Engineer: The target is a CBS domain-containing protein from Thermodesulfobacteriota: MADSLKVRQAIKRKFPVIDIDDSLQSAIRLMAEANVSVLAVKVGEEMIGVVTVADIMHGLANDYDLDNTRISTFMTKCDFHTASSTKHSCIQLDEDQDVISAIKVMYEAGVNHLLVTGERNEPRGIVSSLELIKLVASGKREELAS

The starting design is a 71-residue minibinder: LELVGVIRFTFLGEELILKILQWDSGKYTLLAPDMDGVHQYLNLTKKQLKKAIKEAIADFKIEVRIRKANQ

Predicted structure:
């Protein structure tokens, strides 16, 4: 059973971050350079949301000016706070959850990225569907070990 | 983790589809897609789930009214 595979194992050691005031062109460059499909968005030192490759595709398909359009136009605001709210605008799971459960949540929510949290809802990173699948692929060999 | 329920609610020509997931612990997650994206309610007891469903429907109604008023 895949209970030994945990979501934290799919997190890149540092997830890429972009400023809310940066352009869509800057987001494209960073995604390409970091080889990622999602970026965390910050205001000052505070993480407030995400921008995805789907958001970029939306901008490109609708002829937005990449240099003059801010990522705030397309970003998804997320609640990275640990305030008393149980409602979250971004799909998240605890870092110790099993990968299959993460996949099920993402499938039912219709999203291709997941916010990963630690103790006290502290953000640990963002994982994509591809990173989860890579983890599943790498873990298959070990199930044959006695 | 198991999908244990789906609720369809219609208001002013707009549809809300709520999905209820249950963890092995017995706790629930409610997925509430709306006009701004998909919202998630975490770590709910059964009592909290009922409250979250009411809240999600109430929030949906408010958002639909705001959108229609801006058209």
């Amino acid at each position: 059973m895949a209970d030994s595979l945990k979501v934290r194992q799919a997190i890149k050691r540092k997830f890429p971050v972009i400023d809310i005031d940066d352009s869509l062109q800057s987001a494209i460059r960073l995604m390409a350079e970091a080889n990622v499909s999602v970026l965390a968005v910050k205001v000052g030192e505070e993480m407030i949301g995400v921008v995805t490759v789907a958001d970029i595709m939306h901008g490109l398909a609708n002829d937005y000016d990449l240099d003059n359009t801010r990522i705030s136009t397309f970003m998804t605001k997320c609640d990275f706070h640990t305030a008393s709210s149980t409602k979250h605008s971004c799909i998240q799971l605890d870092e110790d959850q099993d990968v299959i459960s993460a996949i099920k949540v993402m499938y039912e929510a219709g999203v291709n990225h997941l916010l990963v949290t630690g103790e006290r809802n502290e953000p640990r990173g963002i994982v994509s569907s591809l990173e989860l699948i890579k983890l599943v692929a790498s873990g298959k060999r070990e199930e044959l070990a006695s | 983790l198991e999908l244990v329920g789906v609720i369809r609610f219609t208001f002013l020509g707009e549809e809300l589809i709520l999905k209820i997931l249950q963890w092995d612990s017995g706790k629930y997650t409610l997925l509430a897609p709306d006009m701004d994206g998909v919202h998630q309610y975490l770590n709910l007891t059964k009592k909290q789930l009922k409250k979250a469903i009411k809240e999600a429907i109430a929030d949906f109604k408010i958002e639909v009214r705001i959108r229609k008023a801006n058209q």

Where do they meet?

Analyst: The site includes a target loop, S84 to I91, the strand after it, and a helix bearing S101, K104, V105, E108 and A109. Residues numbered 84 and above are the target's here, and lower numbers are the binder's. All structures and binding effects are computed predictions, not experimental measurements. Each mutant is built on, and compared with, the incumbent, the best design so far.

Engineer: In strand 3, L31 rests against E108 and A109, while helix residue E55 grazes K87. Does L31->I + E55->D gain or lose affinity?

Analyst: Neither; predicted affinity is about the same, so the starting design stays. I31 keeps both contacts and D55 has no steady partner. Isoleucine probably supplies a similar nonpolar surface.

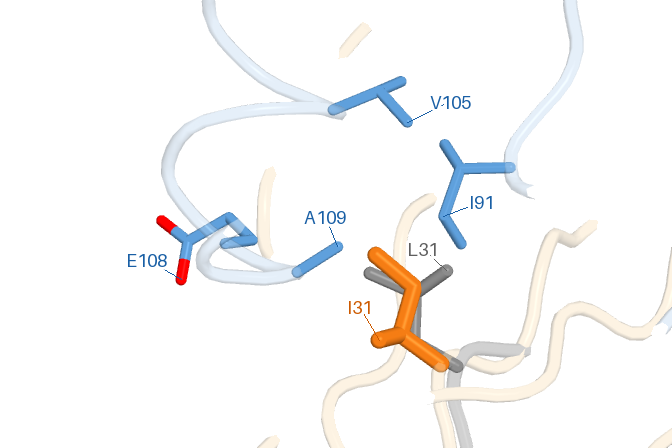
L31->I near target I91, V105, E108 and A109, with the old side chain gray, the new orange and target residues blue. Throughout, dashed lines are the polar contacts of just the one model drawn; a bond that most other predictions lack is treated as absent in the text.

Engineer: The helix's D59 forms a salt bridge with K87. Estimate whether D59->E improves, impairs or maintains binding.

Analyst: Likely maintains, and it isn't adopted. E59 makes the same bridge, the flexible lysine presumably accommodating a longer acid.

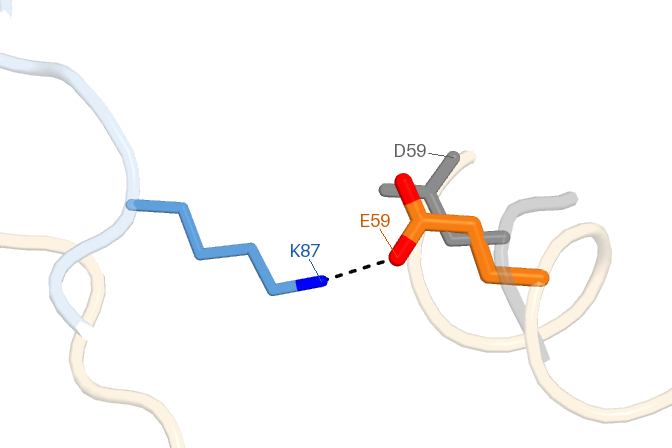
D59->E beside target K87.

Engineer: Terminal L1 touches S101 and K104, with a backbone hydrogen bond to K104, and L31 meets E108 and A109. What's the effect of L1->F + L31->A?

Analyst: Strongly negative in the prediction, so both are dropped. The binder has no reliable placement. Alanine may leave a gap, or phenylalanine may crowd the target helix, but their effects can't be separated.

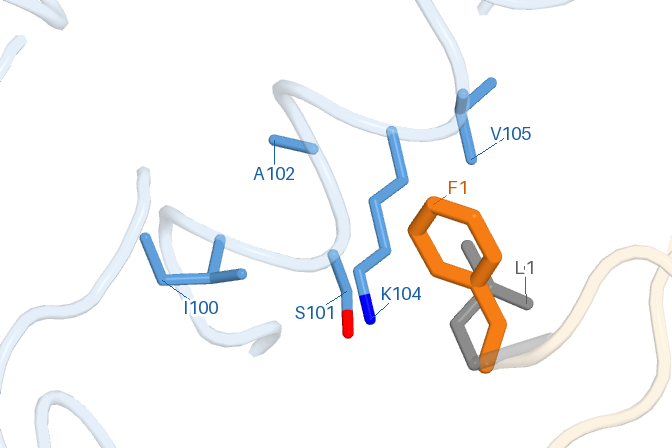
L1->F, overlaid on the earlier pose, near target S101, K104 and V105.

Engineer: Loop residue L42 lies against H88 and Q92 and shares a backbone hydrogen bond with T86. Rate L42->F as positive, negative or null.

Analyst: Positive, most likely, and by a large margin. This becomes the incumbent. F42 keeps H88 and Q92, adds S84, and moves its backbone bonding to S84. Y41 now reaches T86, while L44 and Q48 reach S85. The broader ring seems to seat this stretch more fully against the target loop.

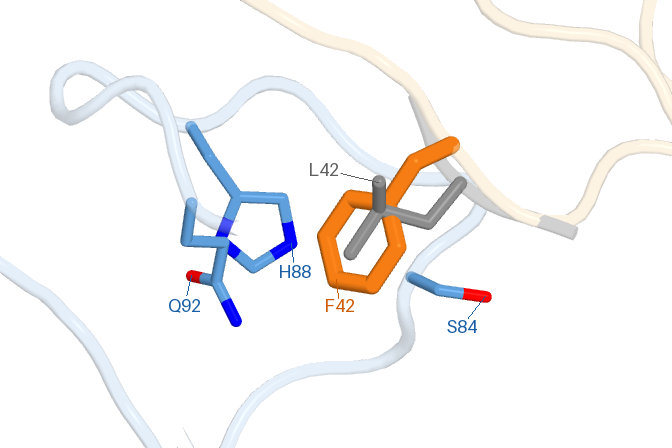
L42->F among target S84, H88 and Q92.

Engineer: H39, in strand 4, contacts K87 and S89. What's H39->F likely to do to binding?

Analyst: Likely diminish it greatly, so H39 stays. F39 touches the same residues, leaving the loss unexplained by contacts. Histidine's smaller, polar ring may better suit these polar neighbors.

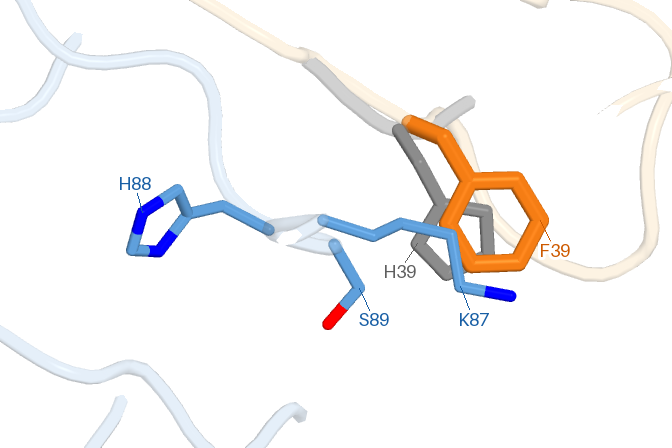
H39->F beside target K87, H88 and S89.

Engineer: K19, in strand 2, lies along E108, forming a salt bridge and a hydrogen bond to its backbone. Does K19->R gain or lose affinity?

Analyst: Neither, as modelled, and K19 remains. Arginine retains the packing and salt bridge without the backbone bond, suggesting that bond is dispensable.

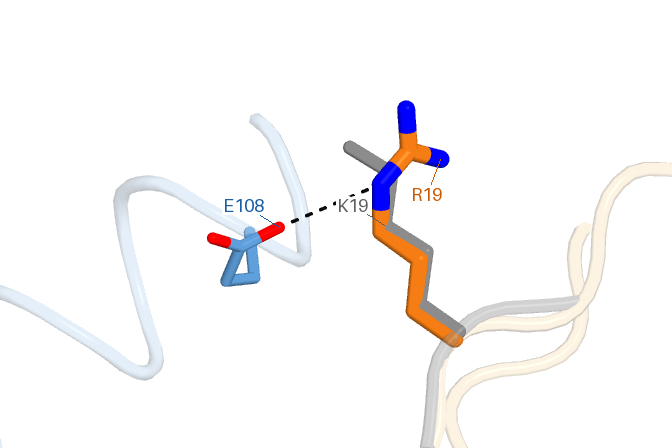
K19->R beside target E108.

Engineer: Loop residue L44 leans on S85. Does L44->T improve, impair or maintain binding?

Analyst: Likely impairs it severely, so leucine stays. No dependable bound arrangement emerges. Shorter, more polar threonine may fail to support the loop that carries F42.

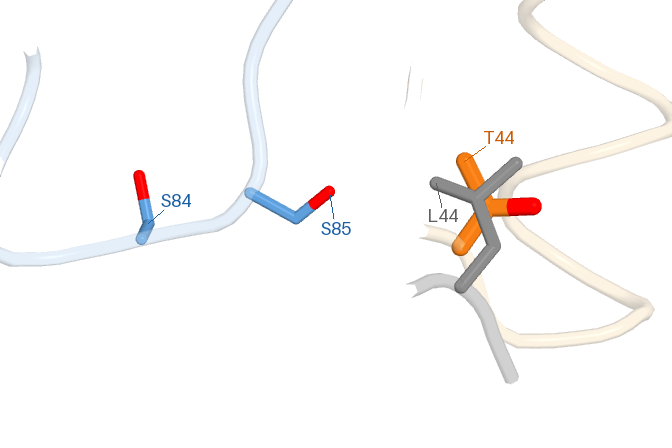
L44->T near target S84 and S85.

Engineer: L1 sits against S101 and K104, and strand 4's Y41 against T86 and K87. What's the effect of L1->H + Y41->F?

Analyst: Sharply negative for predicted binding, and the incumbent holds. The mutant's placement is uncertain. Losing either leucine's nonpolar packing or tyrosine's hydroxyl could be responsible.

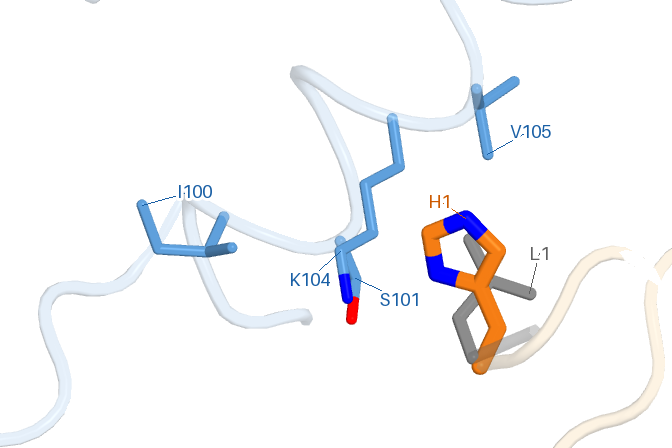
L1->H, overlaid on the earlier pose, near target S101, K104 and V105.

Engineer: Neither P33 in strand 3 nor loop residue D36 touches the target consistently. Rate P33->F + D36->E for affinity.

Analyst: Positive, most likely, and both join F42 in the incumbent. F33 meets A109, while E36 has no steady partner. The L21 contact with V105, the H39 contact with S89 and the D59 bridge to K87 disappear. New packing might help, as might freeing a strand of proline, but neither replacement can take sole credit.

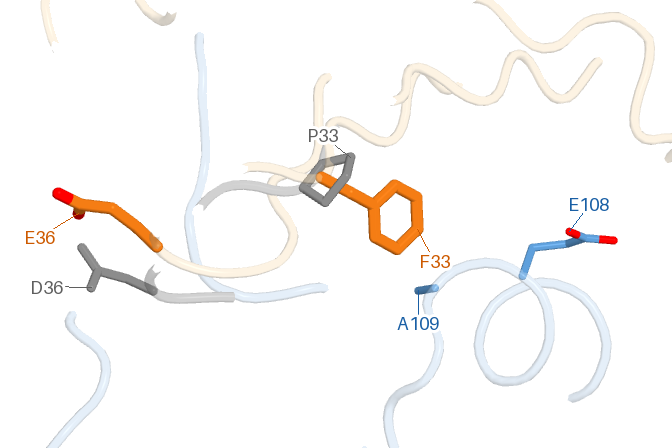
P33->F + D36->E with target E108 and A109.

Engineer: L3, in strand 1, rests on E108. What's L3->M likely to do?

Analyst: Likely nothing, so L3 remains. Methionine also touches E108, probably covering the nonpolar part of that side chain much as leucine does.

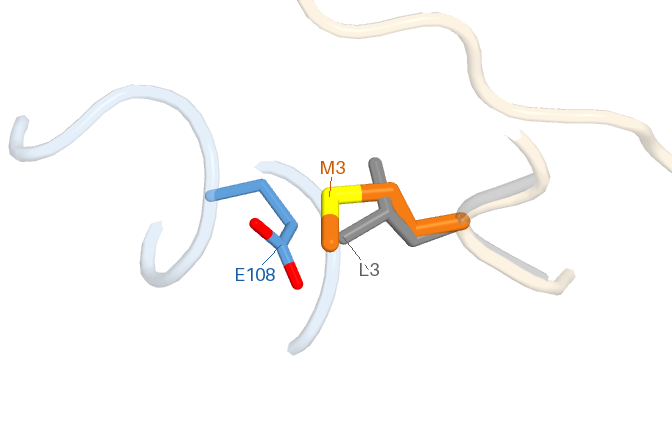
L3->M beside target E108.

Engineer: F33 now contacts A109. Does F33->N gain or lose affinity?

Analyst: Neither; computed affinity is roughly conserved, and F33 stays. N33 only brushes A109. L21 regains V105 and H39 picks up H88 and S89, while L1 loses its packing against K104. These shifts may compensate, or the earlier gain may owe little to the aromatic ring.

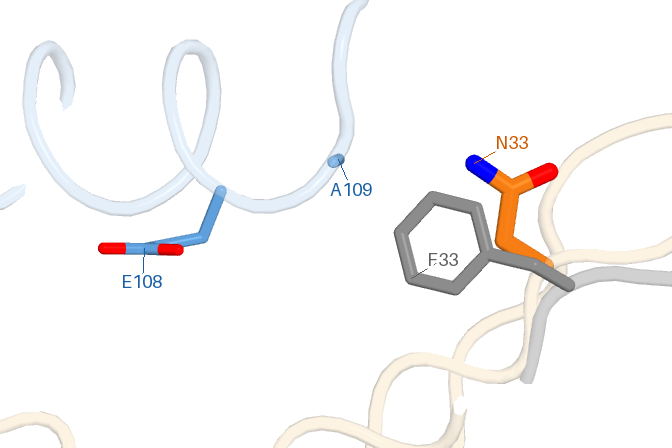
F33->N near target E108 and A109.

Engineer: Q40, in strand 4, pairs backbones with H88, touches I91 and hydrogen-bonds to Q92's backbone. F33 lies on A109. Estimate the effect of F33->V + Q40->T.

Analyst: It likely impairs binding badly, and neither is kept. V33 just grazes E108. T40 holds H88 and I91 but loses Q92, and F42 loses some bonding to S84, although L21 regains V105. Since position 33 tolerates asparagine, I suspect threonine's shorter reach, though valine could contribute.

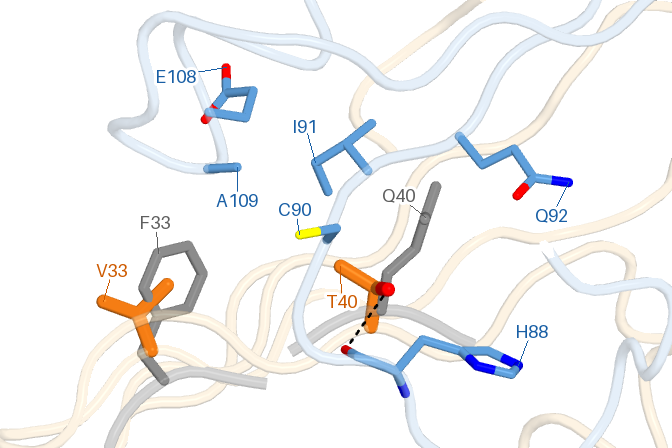
F33->V + Q40->T with target H88, I91, Q92, E108 and A109.

Engineer: Back to L44, which contacts S85. What's the effect of L44->E?

Analyst: Negative, with a large predicted loss, so L44 stays. The binder can't be placed with confidence. Together with the threonine mutant, this suggests a need for nonpolar bulk, perhaps partly to support the binder's own fold.

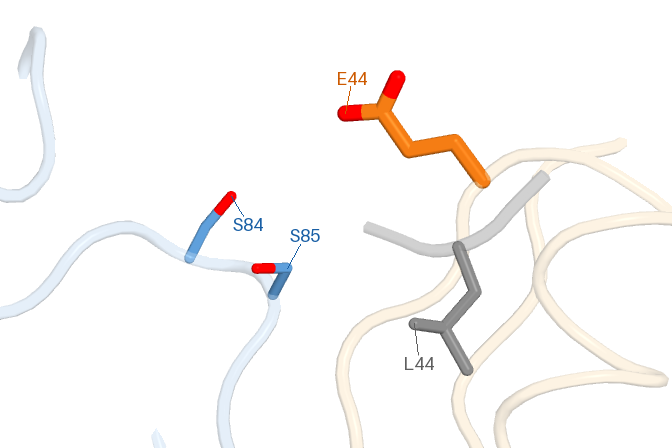
L44->E near target S84 and S85.

Engineer: Q48, on the helix, only skims S85 in the incumbent. Rate Q48->E.

Analyst: Null, most likely, and it isn't carried forward. E48 settles against S85, but a neutral serine offers no complementary charge, which may be why little changes.

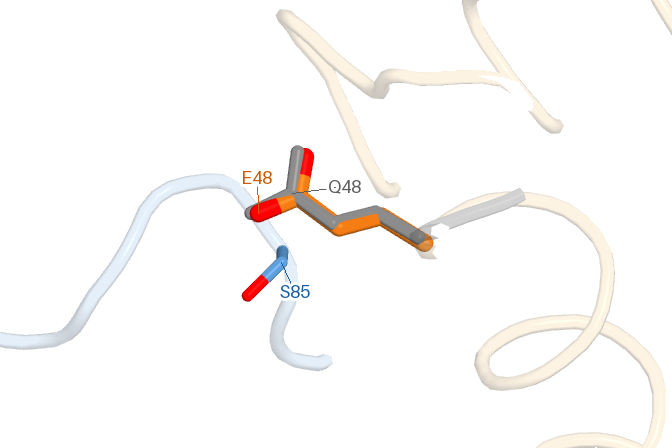
Q48->E beside target S85.

Engineer: L31 covers E108 and A109, and Q40 engages H88, I91 and Q92. What's L31->R + Q40->Y likely to do?

Analyst: Likely diminish binding steeply, leaving the incumbent in place. No trustworthy pose results. Both larger side chains could crowd the interface, and arginine might bury a charge, but neither is examined alone.

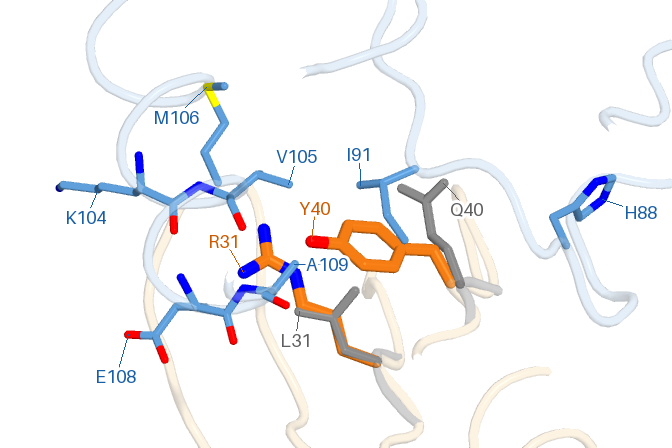
L31->R + Q40->Y, overlaid on the earlier pose, near target H88, I91, V105, E108 and A109.

Engineer: On the helix, E55 now has only glancing contact with S85, and D59 with K87. Does E55->Y + D59->E gain or lose affinity?

Analyst: Neither is expected, so the incumbent stands. Y55 finds no lasting partner, while E59 lies against K87 and forms a salt bridge. Such a bridge may add little where water competes for both charges.

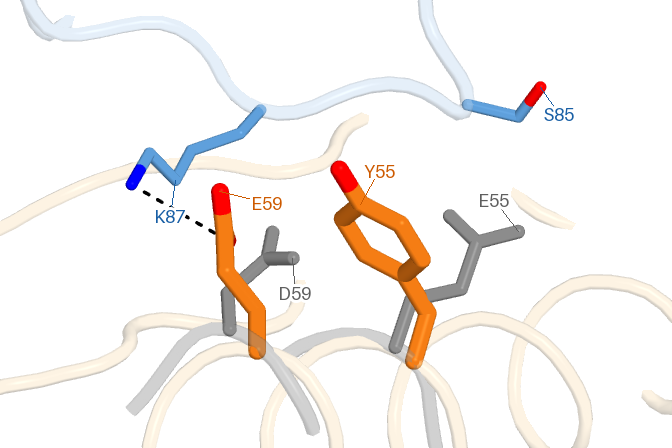
E55->Y + D59->E with target S85 and K87.

Engineer: With L31 against E108 and A109, does L31->N alone improve, impair or maintain binding?

Analyst: Likely impairs it heavily, and leucine stays. The mutant has no convincing docked position. Asparagine is close in size but polar, and isoleucine is tolerated, so hydrophobic character appears to matter.

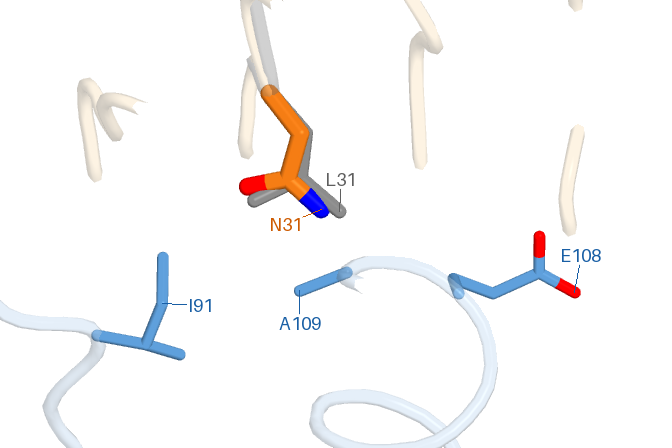
L31->N near target I91, E108 and A109.

Engineer: Which design comes out best overall?

Analyst: The one carrying P33->F + D36->E + L42->F, predicted to bind far better than the start, with a confidently modelled interface: LELVGVIRFTFLGEELILKILQWDSGKYTLLAFDMEGVHQYFNLTKKQLKKAIKEAIADFKIEVRIRKANQ

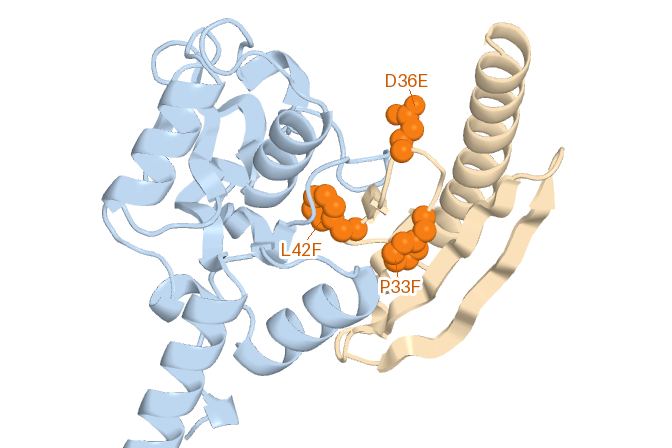
The final complex, with the target pale blue, the binder pale orange and side chains that differ from the start as orange spheres.

Engineer: What does this target want from a binder?

Analyst: Along the target loop, the predictions favor backbone pairing backed by close packing. Phenylalanine at 42, against S84, H88 and Q92, gives the clearest gain. They also favor nonpolar leucine at 44, histidine over phenylalanine at 39, and probably glutamine at 40, long enough to reach Q92's backbone.

Against the target helix, they favor a medium-sized hydrophobic residue at 31. Position 3 accepts leucine or methionine, 19 either lysine or arginine opposite E108, and 33 phenylalanine or asparagine. W23 spans L93, Q97, S101 and V105 but is never replaced, so its importance is inferred from contacts alone.

The predictions argue against polar replacements at 31 and 44. They also suggest caution at L1 and Y41, though those change only in pairs. Adjusting binder helix positions 48, 55 and 59 offers little expected benefit.